# Fitting a helical minibinder to an NlpC/P60 domain

A cysteine sits in the middle of this binding site, the residue that NlpC/P60 enzymes typically use for catalysis. The target is an NlpC/P60 domain-containing protein from Portibacter, possibly just one domain of it, and the binder is a 63-residue helical miniprotein.

Target sequence: MESDTERSDRQKRKRIIKTAQKYIGTKYRTGGKTPRGFDCSGFSSYVFSKNNIKLGANSSSQSLQGHPVKIKDLQPGDLIFFGSKKRINHVGIVTKQSRKELRMIHASSSRGIIEEDITNSSYWQKRIVGGRRVI

Starting binder sequence: MTAQEEFQRFVKELAKEASKEILHAADFGAEMIKNAKNEAEARRLLRARQRELRRMLREERRQ

The predicted pose of the binder on its target:
Amino acid sequence: MESDTERSDRQKRKRIIKTAQKYIGTKYRTGGKTPRGFDCSGFSSYVFSKNNIKLGANSSSQSLQGHPVKIKDLQPGDLIFFGSKKRINHVGIVTKQSRKELRMIHASSSRGIIEEDITNSSYWQKRIVGGRRVI
Amino acid sequence: MTAQEEFQRFVKELAKEASKEILHAADFGAEMIKNAKNEAEARRLLRARQRELRRMLREERRQ
């Protein structure tokens, strides 16, 4: 049976994903942190703030919060970070992780807030830096 | 016009013909330019990102 802690975490994850999905279609805006337009770290910051979790102002600071999570262990509501060896350049909110599929909601510079499958994106896959659980 | 604004205009035109994979590269580049320590670095990144994206588009067209 699911423990009380596991149930609470599952409910919190559902609320975060529901909040994120509410803003699908919102336009991208460099430096954007509100529903008038978001960039990647502004979107994650806004979604989590609506769920009483304060994230850092940029993707680099967000990548140091909570605890690290291996990509295979990501759960809905975890953060996924992309970059190079020395610098974080993008963040998304995980919506699904399985052996067959990795999905996120994020701010795309050309497409606004979208949910998409990145399983077969060689560009994103080569640039995964890590995951973080802040829930 | 800042490097960030210039890049967004470039991406808007790029999106009319670029594949999804190229748009993933554009998403990554937008954050790099935003995170530059000063405007000189932002402009160097802008030019490098534009070159990369144009190269990727040319490579797709050769197929």

The binder's second helix lies across the site, running from the target's Tyr123 and Trp124 toward its Cys40. Each candidate mutates the best design so far, called the incumbent. Nothing here is measured: the structures are predicted, and every outcome is a computed judgment of the interface.

## 1. E31W

E31W scores far below the starting design. Binder Glu31, on helix 2, rests against the target's Cys40, Asn89 and His90, near the like charge of Asp39. Tryptophan removes that charge, but the candidate cannot be placed reliably on the target, perhaps because the ring is too bulky.

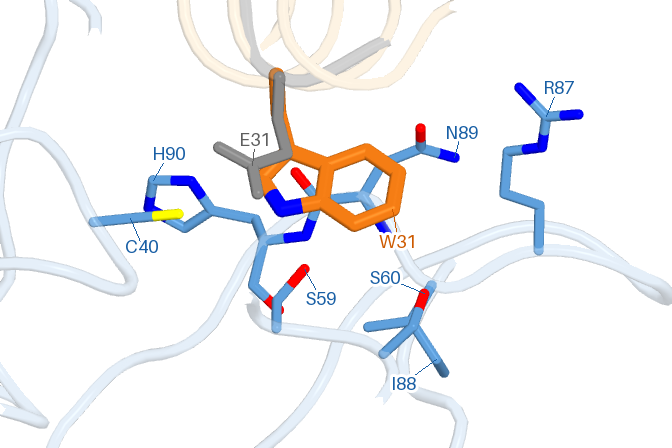
E31W overlaid on the earlier pose near Cys40, Asn89 and His90, with the old side chain gray, the new one orange and target residues blue. Dashes in these pictures mark polar contacts in a single prediction; the discussion ignores those that don't recur across predictions.

## 2. L23T/F28K/E31M

Computed binding goes down sharply with L23T/F28K/E31M. In the incumbent, Leu23 touches target Ser110 and Arg111, Phe28 nestles among target Phe82, Tyr123 and Trp124, and Glu31 lies by the cysteine. The candidate has no dependable binding geometry. Lysine in an aromatic pocket is a plausible culprit, though any of the mutations could contribute.

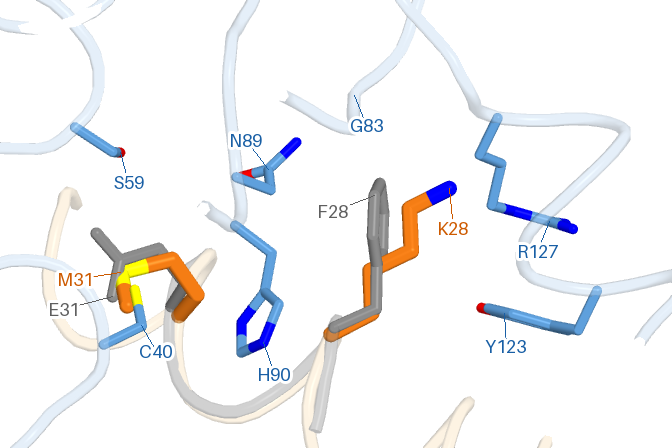
F28K and E31M overlaid on the earlier pose, with target Cys40, Asn89 and Tyr123.

## 3. E41D

E41D scores about level with the starting design, which stays. Shortening this helix 3 side chain breaks its salt bridge to target Arg87, so that pairing appears to contribute little.

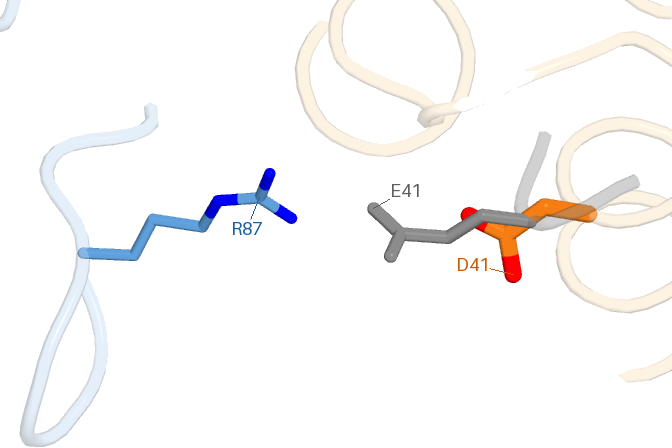
E41D beside target Arg87.

## 4. F28M

F28M outperforms the starting design in silico and becomes the incumbent. Methionine keeps the ring's contacts with target Phe82, Gly83, Asn89, Tyr123 and Trp124, giving up Arg127. Nearby, binder His24 trades hydrogen bonds to target Glu116 and Ser121 for bonding to Trp124. A flexible hydrophobic chain may let the helix settle more comfortably.

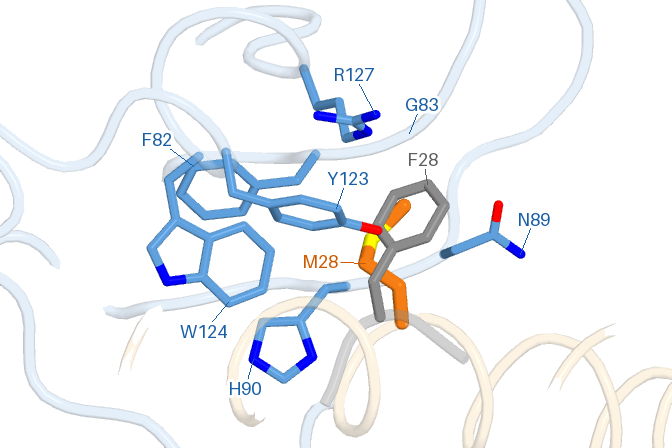
F28M among target Phe82, Asn89, Tyr123 and Trp124.

## 5. H24Y

The predicted effect of H24Y is negative. Binder His24 leans on target Tyr123 and Trp124 while hydrogen bonding to Arg111 and Trp124. Tyrosine keeps the aromatic packing and reaches target Ser121, but bonds to Glu116 instead. That seems a poor exchange in this setting, and histidine stays.

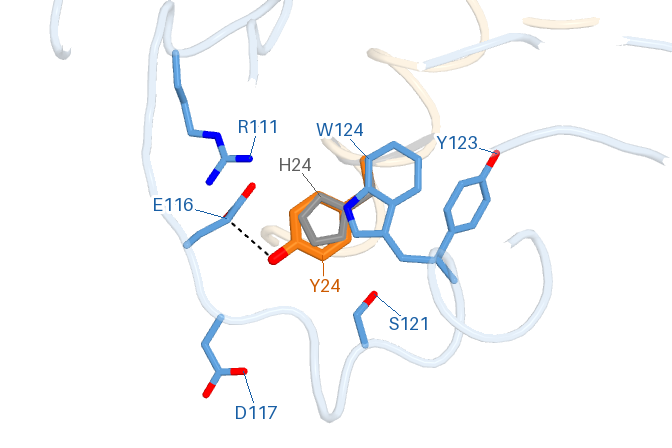
H24Y with target Arg111, Glu116, Tyr123 and Trp124.

## 6. L23Y

L23Y underperforms the incumbent in silico by a wide margin. Leucine touches target Ser110, and tyrosine adds Arg111. Meanwhile, on helix 1, binder Gln8 loses target Tyr28 and binder Val11 loses Ser110. The larger ring may be nudging that helix off the target.

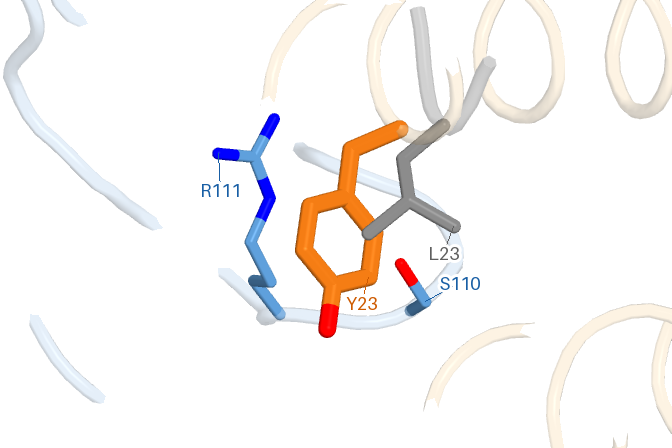
L23Y next to target Ser110 and Arg111.

## 7. M32K

With M32K, computed binding goes down. Both side chains lie against target Asn89, so the contacts do not explain the loss. One possibility is that positive charge is unwelcome in the neighborhood of target Arg87.

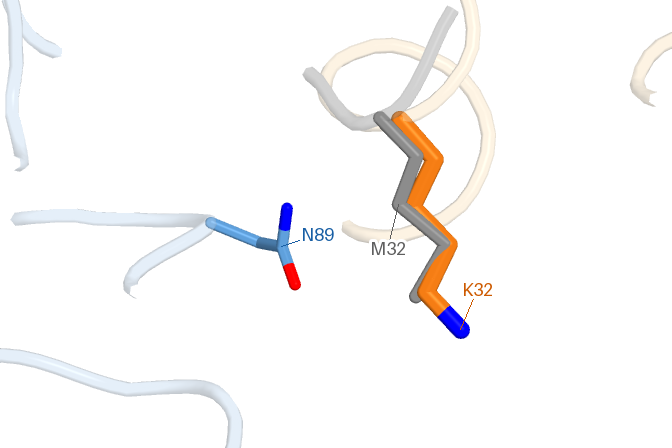
M32K against target Asn89.

## 8. V11I/N35D

V11I/N35D scores above the incumbent, and both mutations carry forward. On helix 1, isoleucine keeps valine's contact with target Ser110 and offers more nonpolar surface. On helix 2, Asn35 has no consistent partner, whereas Asp35 makes a backbone-mediated hydrogen bond with target Arg87, whose charge it also complements. Either change could account for the gain.

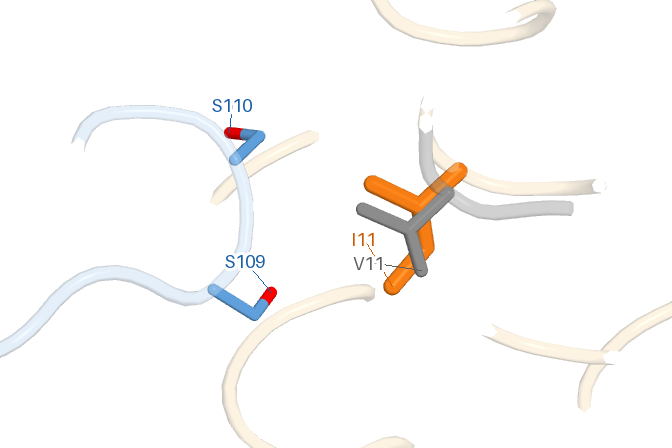
V11I beside target Ser109 and Ser110.

## 9. Q4M/A15V/L23K

For Q4M/A15V/L23K, the predicted effect is negative. Binder Met4 meets target Thr30 just as glutamine does, Val15 loses alanine's faint touch on target Ser110, and Lys23 settles against target Arg111 where leucine only grazes the surface. Pairing like charges may be the cost, but its share cannot be separated out. None of the mutations is kept.

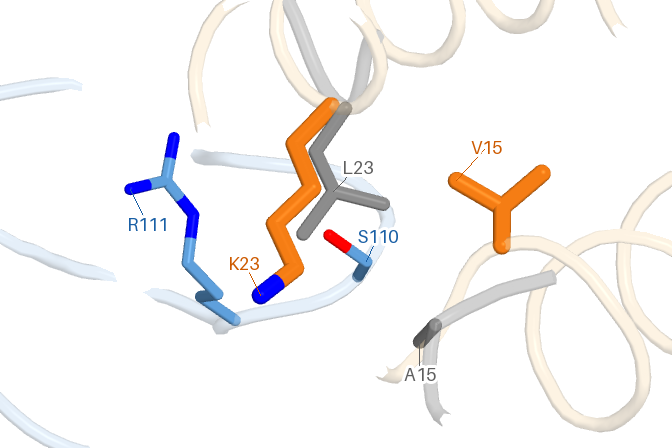
L23K and A15V near target Ser110 and Arg111.

## 10. K34V

K34V sends computed binding steeply down. Binder Lys34 touches target Thr30 and forms a salt bridge with Asp39, and valine retains only the Thr30 contact. The lost charge pair may matter in this incumbent, and a β-branched side chain may also suit the helix and its surroundings poorly.

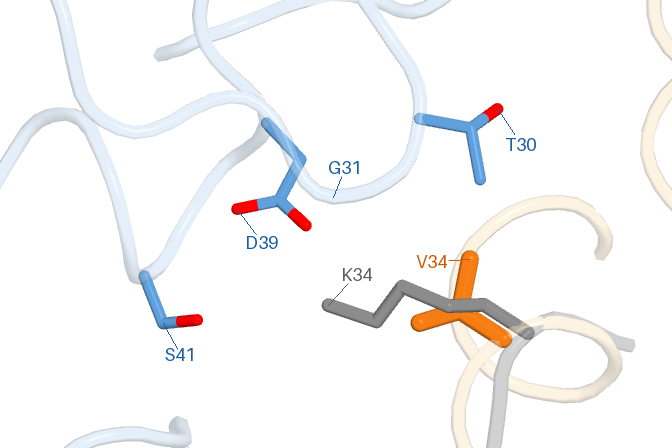
K34V with target Thr30, Gly31, Asp39 and Ser41.

## 11. H24Y

Tried on the incumbent that now carries V11I/N35D, H24Y again scores below it. The trade is the same: hydrogen bonding shifts from target Arg111 and Trp124 to Glu116. The changes at binder positions 11 and 35 evidently do not offset this.

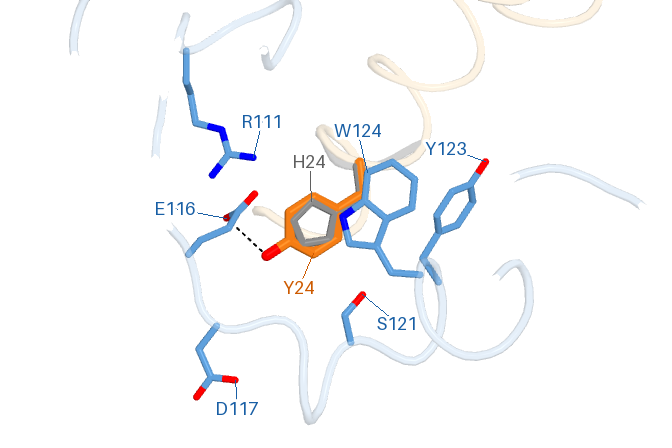
H24Y among target Arg111, Glu116, Ser121 and Trp124.

## 12. M32Q

The predicted effect of M32Q is neutral, so methionine remains. Glutamine rests on the same target residue, Asn89, while binder Met28 shifts from target Trp124 toward Arg127. Position 32 apparently does not need to be hydrophobic.

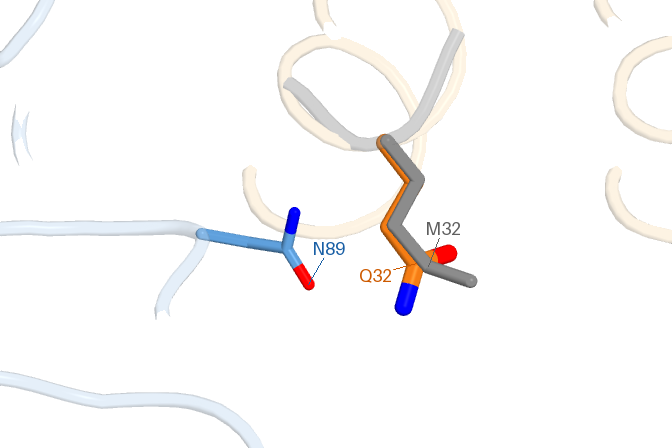
M32Q beside target Asn89.

## 13. K34Y

K34Y scores far below the incumbent. It removes the lysine that pairs with target Asp39 and touches Thr30, and no convincing complex emerges. Taken with the valine result, this suggests that branched or bulky neutral groups fit badly here.

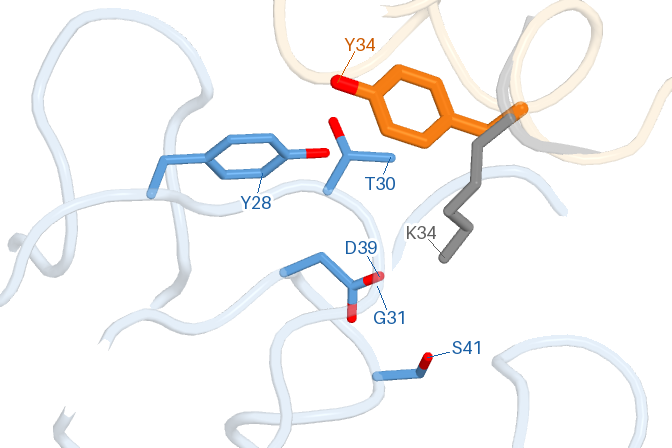
K34Y overlaid on the earlier pose, near target Tyr28, Thr30 and Asp39.

## 14. D27Y/M28I/E31Y

D27Y/M28I/E31Y underperforms heavily in silico. In the incumbent, Asp27 hydrogen bonds to target Ser108 and Ser109 and pairs with Arg111, Met28 fills the aromatic pocket, and Glu31 bonds to target Tyr28 beside Cys40. The candidate's placement is too uncertain to read contacts from. Replacing well-connected acids with large rings probably hurts, though no single mutation can be blamed.

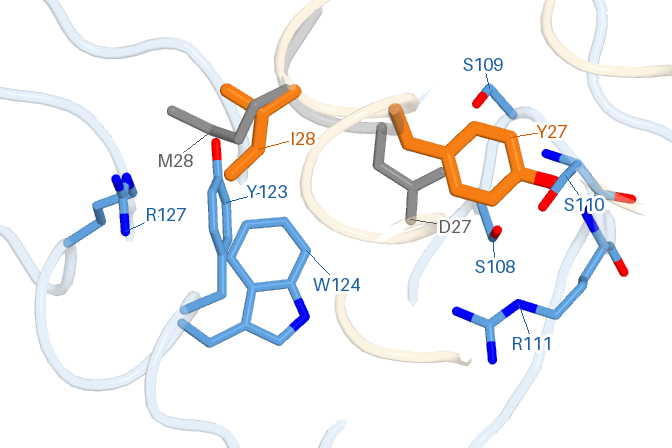
M28I and D27Y overlaid on the earlier pose, with target Ser108, Ser109, Arg111 and Trp124.

## 15. H24L

H24L has a strongly negative predicted effect. Leucine still touches target Trp124, but loses histidine's hydrogen bonds and its packing against Tyr123. A new salt bridge from binder Lys20 to target Glu116 does not compensate. Since tyrosine costs less, a flat ring with a polar group seems valuable here.

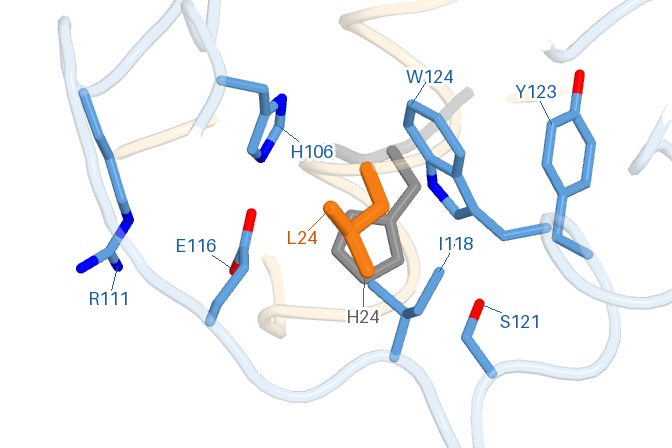
H24L with target Arg111, Glu116, Tyr123 and Trp124.

## 16. M28I/D35E

Computed binding goes down for M28I/D35E, and the incumbent holds. Isoleucine no longer reaches target Phe82 and Gly83 as methionine does. Binder Glu35 only brushes target Asn58 and Arg87, losing the hydrogen bond to the latter. Shallower pocket filling, the missing bond or both may be responsible.

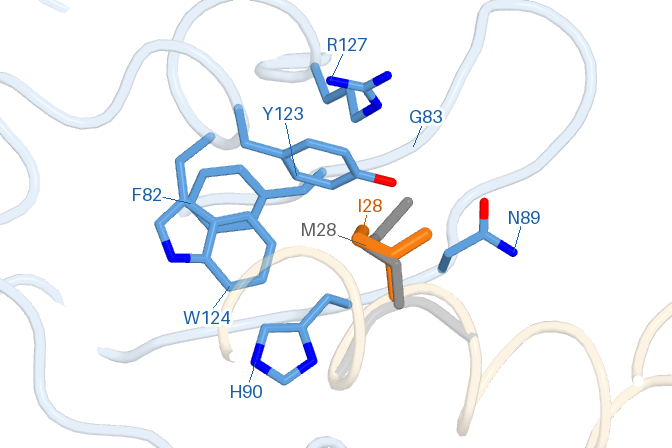
M28I among target Phe82, Gly83, Tyr123 and Trp124.

## 17. Q8D/H24Y/M32Q

Q8D/H24Y/M32Q outperforms the incumbent in silico and replaces it. Where binder Gln8 only skims the target, Asp8 sits against Arg29 and Thr30, hydrogen bonding to the threonine's side chain and backbone. Binder Tyr24 keeps the packing against target Tyr123 and Trp124 without histidine's hydrogen bonds. Binder Gln32 now bonds to target Asn89 and touches Arg87.

On their own, H24Y scores below the incumbent and M32Q level with it. Asp8 may shift the binder into a position that suits them, but it is never tested alone, so the credit belongs to the combination.

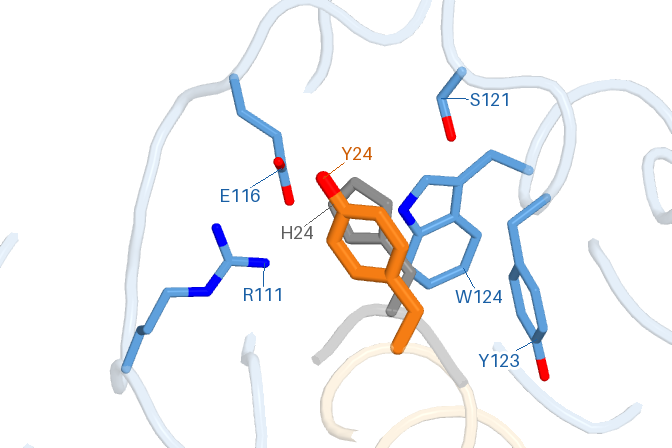
H24Y near target Arg111, Glu116, Tyr123 and Trp124.

## 18. Q32M

The reversion Q32M scores below the new incumbent. Methionine keeps the contact with target Arg87 but loses the hydrogen bond to Asn89, and binder Asp35 loses its bond to target Asn58. Glutamine stays: its amide, which made no difference earlier, appears useful in this background.

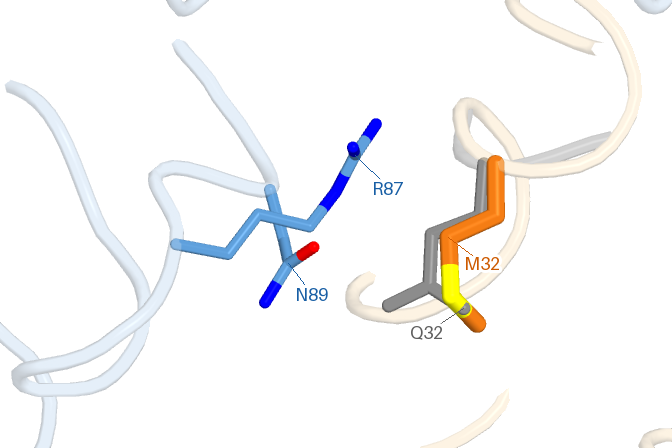
Q32M with target Arg87 and Asn89.

## 19. K34A

K34A leaves computed binding about unchanged, and lysine is retained. Alanine gives up the salt bridge to target Asp39 and hydrogen bonds to Ser41 and the Ala57 backbone, while binder Ile33 picks up target Thr30. The charge pair therefore looks dispensable here. Valine and tyrosine may have suffered mainly from their shape, although they were tested on an earlier incumbent.

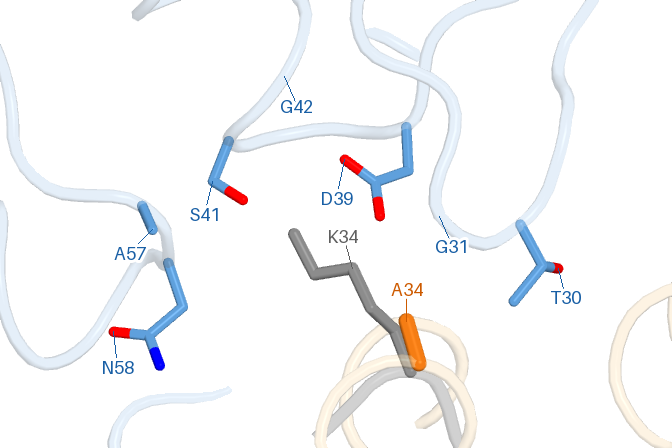
K34A near target Thr30, Asp39, Ser41 and Ala57.

## What this target wants

The best design is candidate 17, which carries Q8D/V11I/H24Y/F28M/M32Q/N35D. It scores far above the start, and its interface is predicted with confidence.

Final binder sequence: MTAQEEFDRFIKELAKEASKEILYAADMGAEQIKDAKNEAEARRLLRARQRELRRMLREERRQ

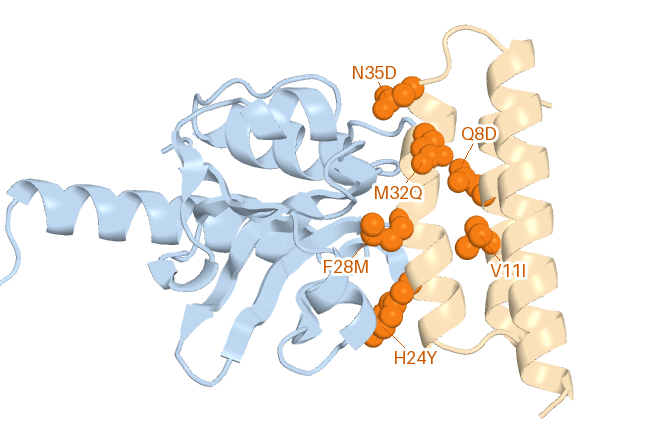
The final complex, with the target pale blue, the binder pale orange and side chains that differ from the start as orange spheres.

The predictions favor an interface carried by helix 2. At binder position 28 they prefer flexible, hydrophobic methionine over phenylalanine for the pocket lined by target Phe82, Tyr123 and Trp124. Position 24 does best with a polar aromatic ring: histidine wins the direct comparisons, and tyrosine advances only alongside Asp8 and Gln32.

The rest of that face is largely polar. Binder Asp27 bonds to target Ser108 and Ser109, and binder Glu31 to target Ser41 and Ser59 beside Cys40. Every candidate replacing either acid scores far lower, though Asp27 is never changed alone. Binder Gln32 offers an amide to target Asn89, and binder Asp35 an acid to target Arg87. Helix 1 adds support, with Asp8 on target Thr30 and Ile11 on target Ser109 and Ser110. Those helix 1 residues, like Asp35, arrive only in combinations.

The predictions disfavor large rings at binder positions 23, 31 and 34, leucine at 24, lysine at 32 and valine at 34. They favor keeping leucine at 23, and in the best design they accept either lysine or small, helix-friendly alanine at 34.